# Antibody mutations against an excisionase family DNA-binding protein

The target is an excisionase family DNA-binding protein from Mycobacteriales.

Target sequence: MSHKALNKSHYRTYGDAMTENSAEQVARLHRIDSARERLGIGRSKIFELIASGELRSVKIGRTRLIPESAIIELIDRLENGVA

Starting antibody Fv, numbered sequentially along each chain: VH: QVQLVQSGAEVKKPGSSVKVSCKASGGSFDYATYHWVRQAPGQGLEWMGEILPEFGVTDYNQRFKGRVTITADESTSTAYMELSSLRSEDTAVYYCARRSVEVYTHALDIWGQGTLVTVSS VL: DIVMTQTPLSLSVTPGQPASISCRSSQSVRISKSTNVLHWYLQKPGQSPQLLIYEASNRASGVPDRFSGSGSGTDFTLKISRVEAEDVGVYYCMQSLLGKYTFGQGTKLEIK

Computed backbone of the complex, before any changes:
Amino acid sequence: MSHKALNKSHYRTYGDAMTENSAEQVARLHRIDSARERLGIGRSKIFELIASGELRSVKIGRTRLIPESAIIELIDRLENGVA
Amino acid sequence: QVQLVQSGAEVKKPGSSVKVSCKASGGSFDYATYHWVRQAPGQGLEWMGEILPEFGVTDYNQRFKGRVTITADESTSTAYMELSSLRSEDTAVYYCARRSVEVYTHALDIWGQGTLVTVSS
Amino acid sequence: DIVMTQTPLSLSVTPGQPASISCRSSQSVRISKSTNVLHWYLQKPGQSPQLLIYEASNRASGVPDRFSGSGSGTDFTLKISRVEAEDVGVYYCMQSLLGKYTFGQGTKLEIK
């Protein structure tokens, strides 16, 4: 993937799918159990967060994974709330 | 690119049930939640519930008091909504709509064409 | 439930003139410093709703730049800088806080 080919025009075209794409960010993906344990919540709750859109996720093959950035964003929202 | 195509109009009697289908094409079915929204004649939009097909997770508007059931079939990329114990006030257009779980927009971005359900004796 | 209140409920506009629609929520729909889960839809006559503005101020793909959204917390506004005949229909705001969805009552836009 070329950085220059994905700058402005590809972000407009791929904004929904590639806003944070880099090899280092892909390397920070969590399985559901790992994400659940990091957040300190049960299985039902993490599925609810994915469904509600509060927790972003991606698929690689058949495996649903949670980006590290999504966990960080959720924790930041909970810590800073509606403050 | 993604399109939602719903089943055709139905005429039902009070007390019966209706099941409306919503087939997704042109994209991945399991990258989204699927929602049902109804609109009675001349009235506004009312959210009924949603499903995340991959995990079978559902959530419902409690105003329907357990009369609504939302399901999905990943093999056919189709979501379903079943409304039971139909009443005349359930006459409405029923829309399915999609929200991506990979893009952090929170919006219902793609809508089906709607399915008219008429409940009359 | 979060109640969404739109004003006005009906609006008649001369072509080429601006229009403004207000949406107020019964509680804040802000989830971060920059993100409010408030969205605007247009339902043209005989059609399904279509997304116009997401997260208060972002235009959806293909939406003309004469449409703009603003606001934060509980008070939101949709503006059309120059109304055209194709803009007729009913405008709805919707909130999506915590995966629960409620719509405003709708604002019918007509051409004078």
């Amino acid at each position: 993937m070329s950085h220059k080919a994905l700058n402005k025009s590809h972000y407009r075209t791929y904004g929904d799918a590639m806003t944070e794409n880099s090899a280092e960010q892909v390397a920070r993906l969590h399985r559901i159990d790992s994400a659940r344990e990091r957040l300190g919540i049960g299985r039902s709750k993490i599925f609810e967060l994915i469904a509600s859109g509060e927790l972003r996720s991606v698929k690689i093959g058949r495996t649903r994974l949670i980006p590290e950035s999504a966990i960080i964003e959720l924790i930041d929202r909970l810590e800073n709330g509606v403050a | 690119q993604v399109q939602l195509v719903q089943s055709g109009a139905e005429v039902k009697k009070p007390g019966s049930s209706v099941k409306v289908s919503c087939k997704a094409s042109g994209g991945s079915f399991d990258y989204a939640t699927y929602h049902w929204v109804r609109q009675a004649p001349g009235q506004g939009l009312e959210w009924m519930g949603e499903i995340l097909p991959e995990f079978g997770v559902t959530d419902y508007n409690q105003r329907f008091k357990g009369r609504v059931t939302i399901t999905a079939d990943e093999s056919t990329s189709t979501a379903y909504m079943e409304l039971s114990s139909l009443r005349s006030e359930d006459t409405a257009v029923y829309y399915c709509a999609r929200r991506s779980v990979e893009v952090y927009t929170h919006a219902l971005d793609i809508w089906g064409q709607g399915t008219l359900v008429t409940v009359s004796s | 439930d979060i109640v969404m209140t739109q004003t006005p409920l009906s609006l008649s506009v001369t072509p080429g003139q601006p229009a403004s629609i207000s949406c107020r929520s019964s509680q804040s729909v802000r989830i971060s410093k920059s993100t409010n889960v408030l969205h605007w839809y247009l339902q043209k006559p005989g059609q399904s709703p279509q997304l116009l503005i997401y997260e208060a101020s972002n235009r959806a793909s293909g939406v003309p730049d004469r449409f703009s959204g603003s606001g934060s917390g509980t008070d939101f506004t949709l503006k059309i800088s120059r109304v055209e005949a194709e803009d007729v229909g009913v405008y709805y705001c919707m909130q999506s806080l915590l995966g629960k969805y409620t719509f405003g009552q709708g604002t019918k836009l007509e051409i004078k």

All structures and binding effects described here are computed predictions, not measurements.

## Design 1

Problem: What does light-chain Leu98Arg, in CDR-L3, do to the starting antibody?

Solution: It is predicted to be helpful. The starting antibody cannot be placed reliably on the target, so there are no leucine contacts to compare. The new arginine rests against target Glu54, and a positive side chain plausibly suits that acidic neighbor better than a hydrophobic one. This design becomes the template, the best so far and the base for further mutation.

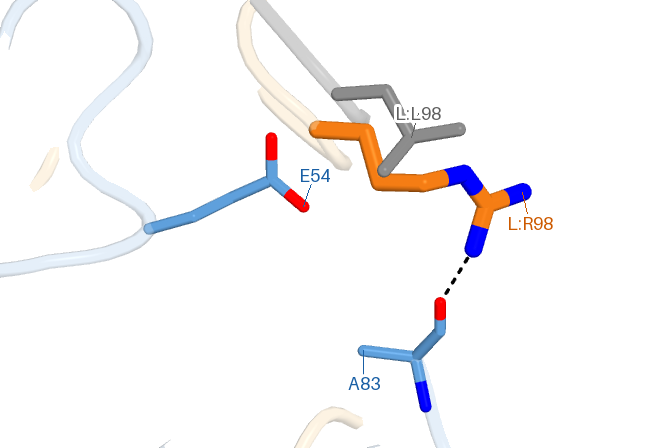
Light-chain Leu98Arg is shown with target Glu54 and Ala83, with the old side chain gray, the new one orange and target residues blue. In every panel, a dashed line is a polar contact in that particular model; only those that persist from model to model count as bonds in the text.

## Design 2

Problem: How does heavy-chain Val101Leu, in CDR-H3, compare with the template?

Solution: It is superior by the score and is carried forward. Valine makes a backbone-to-backbone hydrogen bond with target Ser57, whereas leucine only grazes target Ile50, Ser57 and Arg64. Heavy-chain Phe55 now meets target Ile32, and heavy-chain Tyr104 gains a hydrogen bond to target Ser57, while heavy-chain Leu52 and His106 lose their packing against target Ile50 and Gly53, respectively. The benefit may come from this resettling more than from leucine's own contacts.

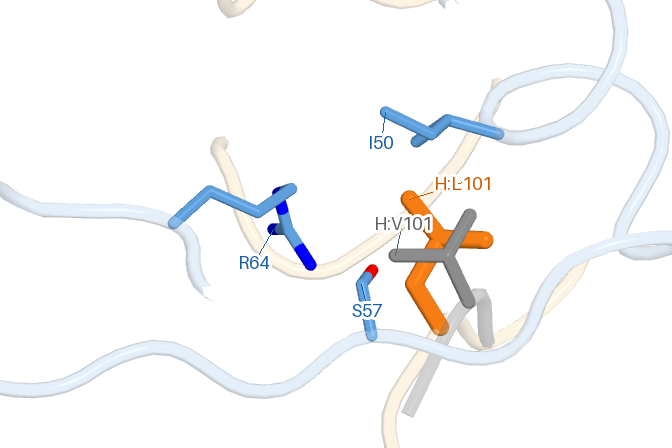
Heavy-chain Val101Leu is shown with target Ile50, Ser57 and Arg64.

## Design 3

Problem: What follows from heavy-chain Glu54Ser in CDR-H2?

Solution: The predicted effect is strongly negative, and the template stands. Glutamate lies against target Lys59 and Arg64 and forms salt bridges with both. With serine, the antibody has no dependable binding pose. A short, neutral side chain cannot form those salt bridges, which suggests that they anchor the complex.

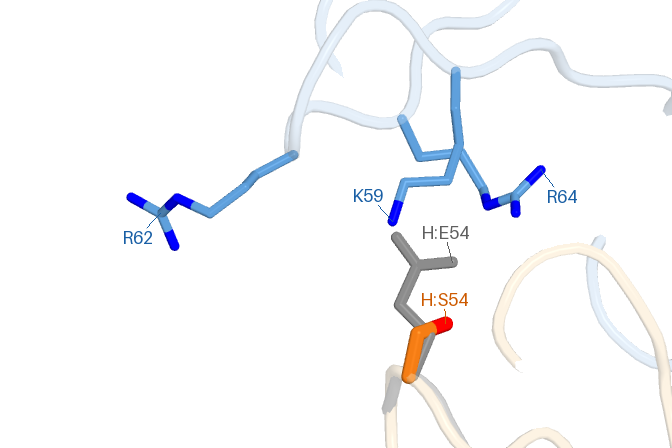
Heavy-chain Glu54Ser is laid onto the earlier design's pose, with target Lys59, Arg62 and Arg64.

## Design 4

Problem: How do light-chain Ile31Phe (CDR-L1) and Arg98Gly (CDR-L3) fare together?

Solution: The pair is computed to be favorable, and both mutations enter the template. Isoleucine contacts only target Arg77, while the broader phenylalanine ring also reaches target Glu54. Glycine gives up arginine's packing against target Glu54 and the hydrogen bond it has in the template to the target Ala83 backbone, merely brushing target Ser52 and Glu54. Heavy-chain Phe55 also leaves target Ile32. The ring may take over arginine's packing role, but this comparison cannot credit either mutation alone.

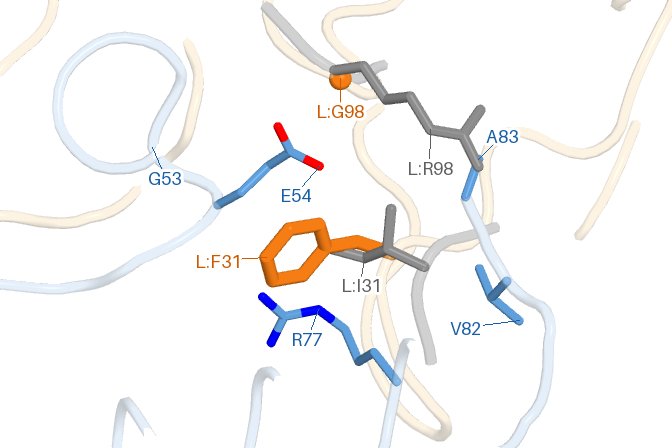
Light-chain Ile31Phe and Arg98Gly appear with target Gly53, Glu54, Arg77, Val82 and Ala83.

## Design 5

Problem: Heavy-chain Phe55Tyr adds a hydroxyl group in CDR-H2. What is the effect?

Solution: It is expected to hurt, so phenylalanine stays. Both rings sit against target Phe47 and Arg64, and the contacts do not explain the difference. One possibility is that the polar hydroxyl is poorly accommodated at this partly hydrophobic patch.

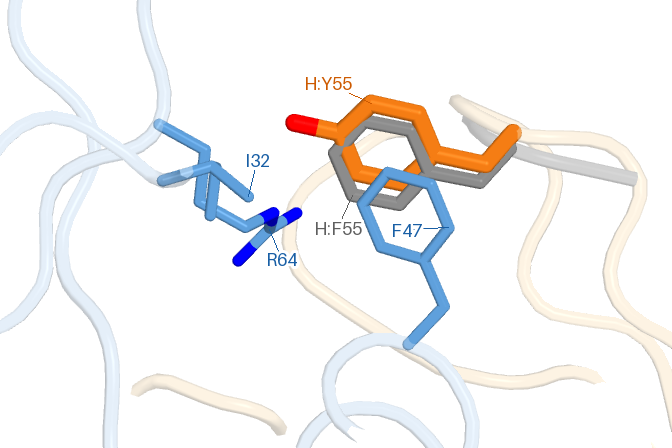
Heavy-chain Phe55Tyr is shown with target Ile32, Phe47 and Arg64.

## Design 6

Problem: Does heavy-chain Arg99Tyr, in CDR-H3, help or hurt?

Solution: It is predicted to be harmful and is dropped. Arginine donates a hydrogen bond to the backbone of target Ala51. Tyrosine instead leans on target Gly53, as heavy-chain Tyr104 now does too. The added packing apparently fails to repay the lost hydrogen bond.

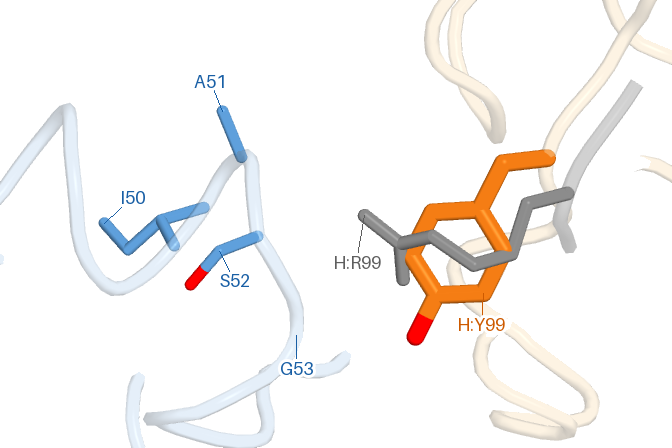
Heavy-chain Arg99Tyr is drawn with target Ile50, Ala51, Ser52 and Gly53.

## Design 7

Problem: What about a small polar residue at the same position, heavy-chain Arg99Asn?

Solution: This design is also inferior by the score, and arginine remains. The bond to the target Ala51 backbone disappears, and asparagine finds no lasting contact, although heavy-chain Tyr104 and His106 both settle against target Gly53. Asparagine can donate hydrogen bonds but is probably too short here. Both replacements lose the same bond, supporting the inference that it matters.

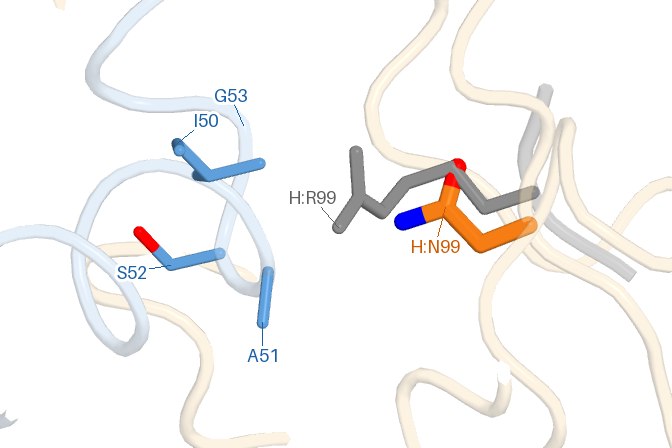
Heavy-chain Arg99Asn is drawn with target Ile50, Ala51, Ser52 and Gly53.

## Design 8

Problem: What happens when heavy-chain Thr33Tyr (CDR-H1) is combined with light-chain Ser32Arg (CDR-L1)?

Solution: The combination is computed to be highly unfavorable, and neither mutation is kept. In the template, the threonine packs against target Ala51 and the serine just reaches target Arg77. The variant cannot be placed with confidence. Tyrosine may crowd a snug site, or the new arginine may be repelled by target Arg77, but the two effects cannot be separated.

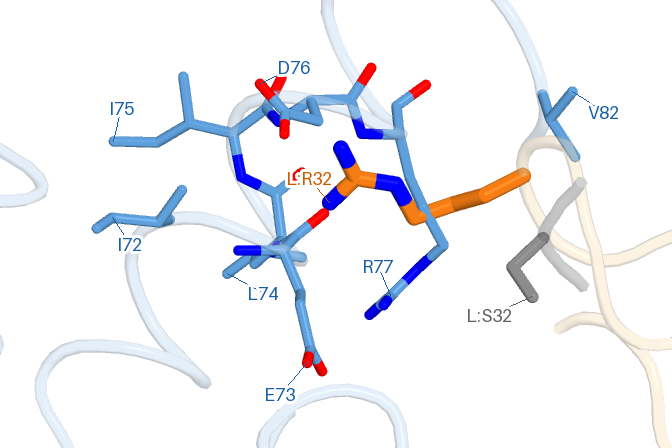
Light-chain Ser32Arg is laid onto the earlier design's pose, with target Ile72 through Arg77 and Val82.

## Design 9

Problem: How does the template respond to light-chain Phe31Asn in CDR-L1?

Solution: The mutation is expected to hurt badly and is set aside. Phenylalanine spans target Glu54 and Arg77, and with asparagine no reliable pose remains. Although both target residues are charged, their side chains include hydrocarbon stretches, which a broad ring probably covers much better than a small amide.

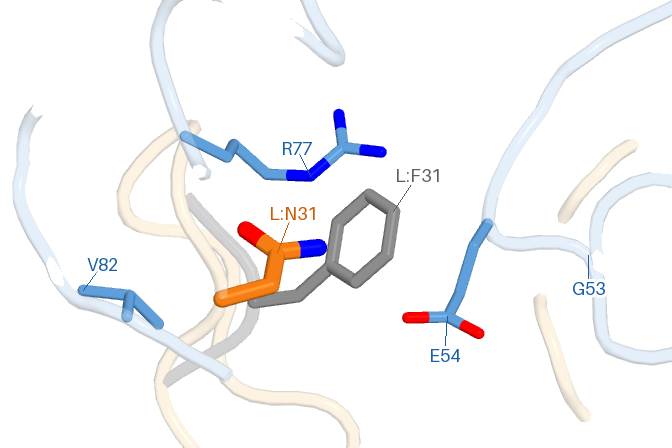
Light-chain Phe31Asn is laid onto the earlier design's pose, with target Gly53, Glu54, Arg77 and Val82.

## Design 10

Problem: Heavy-chain Tyr104His exchanges one ring for another in CDR-H3. What results?

Solution: It is predicted to be harmless but no improvement, so the template keeps tyrosine. Both rings lie against target Arg56. Histidine loses tyrosine's hydrogen bonds to the backbone and side chain of target Ser57, while heavy-chain His106 gains packing against target Gly53. Those bonds seem either dispensable or offset by the new contact.

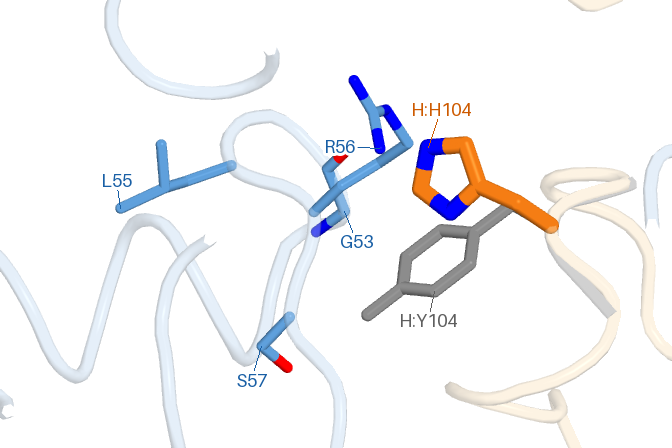
Heavy-chain Tyr104His appears with target Gly53, Leu55, Arg56 and Ser57.

## Design 11

Problem: What is the joint effect of heavy-chain Phe55Ile (CDR-H2) and Tyr104Met (CDR-H3)?

Solution: The predicted effect is negative, leaving the template unchanged. Isoleucine holds on to target Phe47 but loses target Arg64. Methionine keeps target Arg56, forfeits the hydrogen bonds to target Ser57 and, along with heavy-chain His106, picks up target Gly53. Since design 10 tolerates losing those bonds, suspicion falls on Phe55Ile, though it is not tested alone.

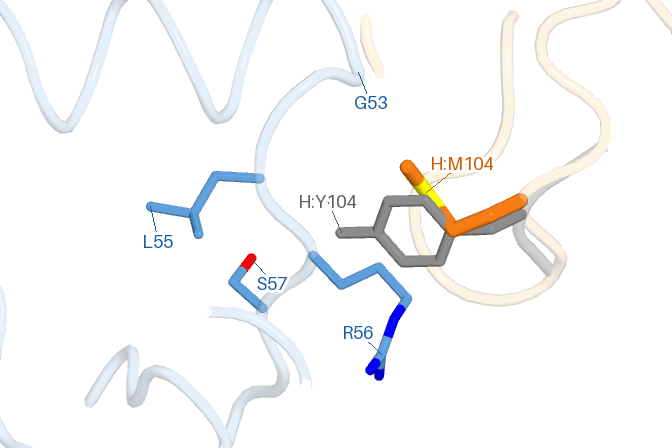
Heavy-chain Tyr104Met appears with target Gly53, Leu55, Arg56 and Ser57.

## Design 12

Problem: What does light-chain Gly99Gln do in CDR-L3?

Solution: It is computed to be neutral and is not adopted. Glycine lightly touches target Ser52, while glutamine has no consistent partner. New packing appears elsewhere: heavy-chain Phe55 with target Ile32, heavy-chain Arg99 with target Ser52, and light-chain Ser32 with target Arg77. Extra contacts need not mean stronger predicted binding.

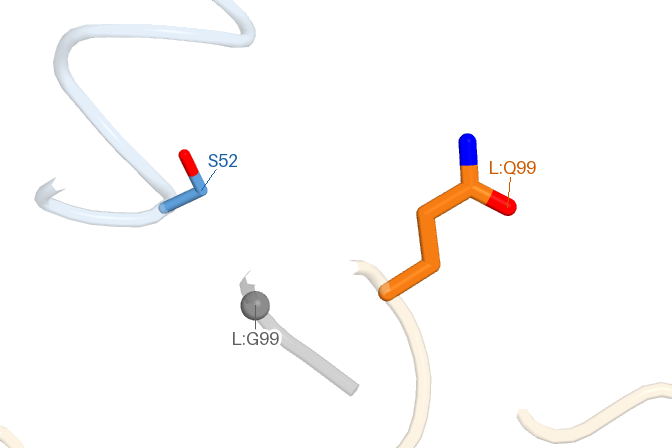
Light-chain Gly99Gln is shown with target Ser52.

## Design 13

Problem: Heavy-chain Tyr31Asp replaces a ring with an acid in CDR-H1. How does it fare?

Solution: It is expected to help and joins the template. Tyrosine rests on target Lys59, whereas aspartate forms a salt bridge with target Arg64. Heavy-chain Glu54 loses its packing against target Lys59 but retains its salt bridges. Heavy-chain Tyr104 moves its hydrogen bond from the backbone of target Ser57 to that of target Gly53, against which both it and heavy-chain His106 now pack. Better charge matching at the basic patch is a likely reason, though the CDR-H3 shift may contribute.

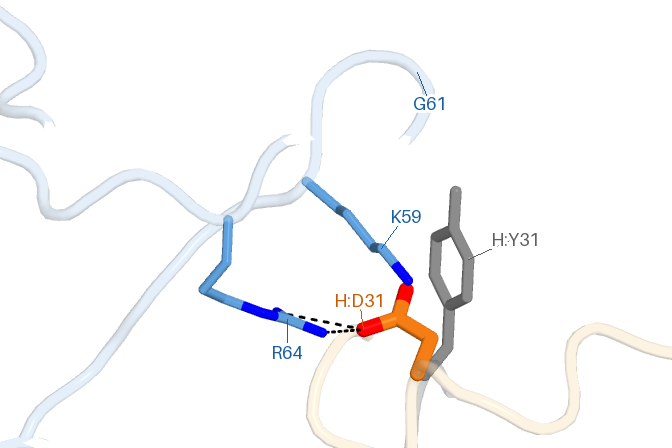
Heavy-chain Tyr31Asp is drawn with target Lys59, Gly61 and Arg64.

## Design 14

Problem: How does a design with heavy-chain Asp31Trp (CDR-H1) and Phe55Leu (CDR-H2) compare?

Solution: It is inferior by the score and is not retained. Tryptophan trades the salt bridge with target Arg64 for packing against target Lys59. Leucine keeps target Phe47 but exchanges target Arg64 for Ile50. Among other shifts, heavy-chain Val57 leaves target Glu48, and the hydrogen bond from heavy-chain Tyr104 returns to the target Ser57 backbone. Both mutated positions let go of target Arg64, a plausible cause, but their shares of the loss are unknown.

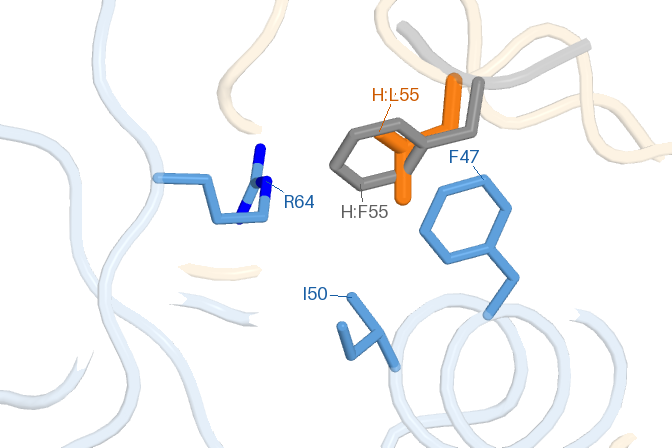
Heavy-chain Phe55Leu is shown with target Phe47, Ile50 and Arg64.

## Design 15

Problem: What comes of heavy-chain Leu101Pro in CDR-H3?

Solution: It is predicted to be very harmful, so leucine stays. Leucine skims target Ile50, Ser57 and Arg64, and proline skims only Ser57. The larger changes lie elsewhere. Heavy-chain Asp31 swaps its salt bridge with target Arg64 for a hydrogen bond from its own backbone, and heavy-chain Tyr104 loses its hydrogen bond and packing with target Gly53. Proline restricts the backbone and lacks an amide hydrogen, so it probably distorts the loop.

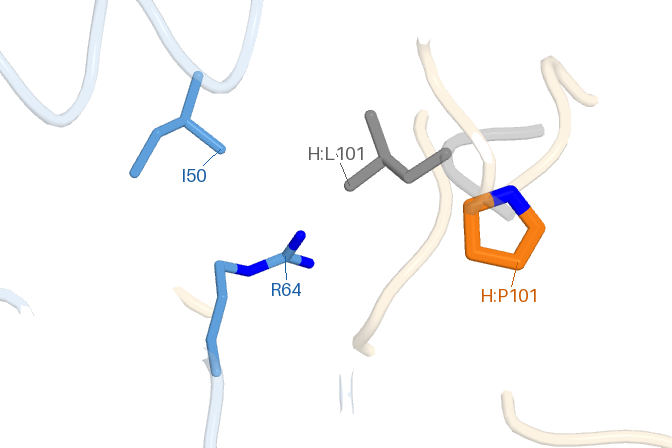
Heavy-chain Leu101Pro appears with target Ile50 and Arg64.

## Design 16

Problem: What is the effect of light-chain Gly99Thr in CDR-L3?

Solution: The predicted effect is negligible, and the template keeps glycine. The faint contact with target Ser52 goes, and threonine makes no stable one of its own. As with glutamine in design 12, the side chain seems to contribute little to the interface.

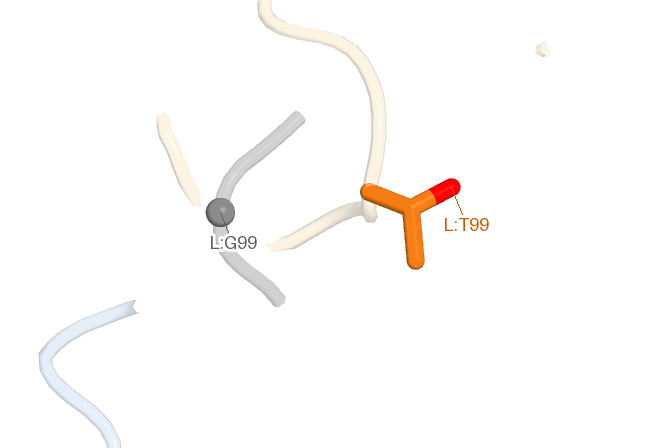
Light-chain Gly99Thr is shown with the old binder laid onto the new pose and no target residue close enough to draw.

## Design 17

Problem: Light-chain Glu55His removes a negative charge from CDR-L2. What follows?

Solution: The design is about level by the score and does not replace the template. Neither side chain engages the target steadily, which may explain the tolerance. Heavy-chain Tyr104 and His106 gain hydrogen bonds to the backbones of target Arg56 and Gly53, respectively, without a clear predicted benefit.

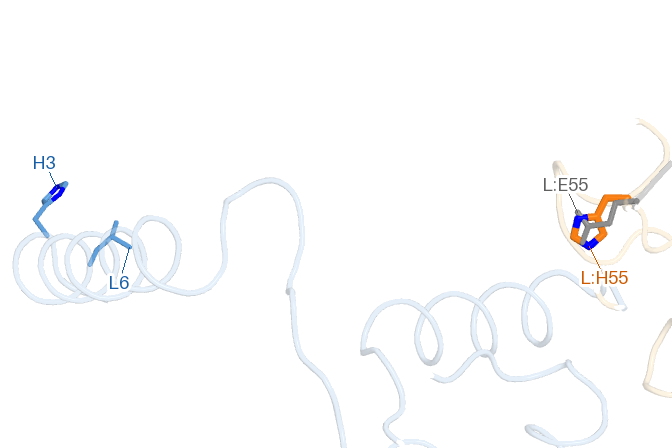
Light-chain Glu55His is drawn with target His3 and Leu6.

## The best design overall

Design 13 is the best of the series, far superior to the start by the score and with a confidently predicted interface. Relative to the start, it carries heavy-chain Tyr31Asp and Val101Leu and light-chain Ile31Phe and Leu98Gly, the last by way of arginine.

Final sequence: VH: QVQLVQSGAEVKKPGSSVKVSCKASGGSFDDATYHWVRQAPGQGLEWMGEILPEFGVTDYNQRFKGRVTITADESTSTAYMELSSLRSEDTAVYYCARRSLEVYTHALDIWGQGTLVTVSS VL: DIVMTQTPLSLSVTPGQPASISCRSSQSVRFSKSTNVLHWYLQKPGQSPQLLIYEASNRASGVPDRFSGSGSGTDFTLKISRVEAEDVGVYYCMQSLGGKYTFGQGTKLEIK

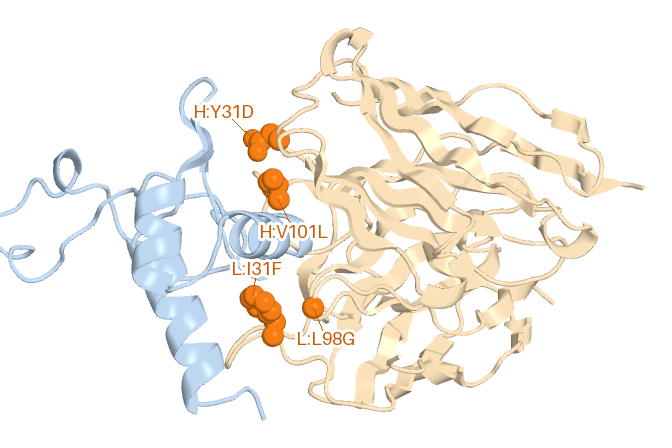
The whole final complex is shown with the target pale blue, the binder pale orange and the side chains that differ from the start as orange spheres.

## What this target wants from a binder

The predictions favor acidic side chains facing the target's strand residues Lys59 and Arg64. Heavy-chain Glu54 pairs with both, and heavy-chain Asp31 adds a salt bridge to Arg64.

They also favor phenylalanine at heavy-chain 55, against target Phe47 and Arg64, and at light-chain 31, across target Glu54 and Arg77. Where the target helix bearing Ala51 gives way to a loop, heavy-chain 99 appears to need a long hydrogen-bond donor such as arginine. Heavy-chain Thr33, Leu52 and Val57 pack around that alanine, and heavy-chain Tyr104 and His106 cover target Gly53. Leucine is the best residue tried at heavy-chain 101, perhaps through loop shape.

The mutations to avoid most, by these predictions, are heavy-chain Glu54Ser, heavy-chain Leu101Pro, light-chain Phe31Asn, and heavy-chain Thr33Tyr combined with light-chain Ser32Arg. Replacing heavy-chain Arg99 or adding a hydroxyl to heavy-chain Phe55 carries a smaller but clear computed cost. Histidine at heavy-chain 104 and the substitutions tried at light-chain 55 and 99 leave predicted binding about the same.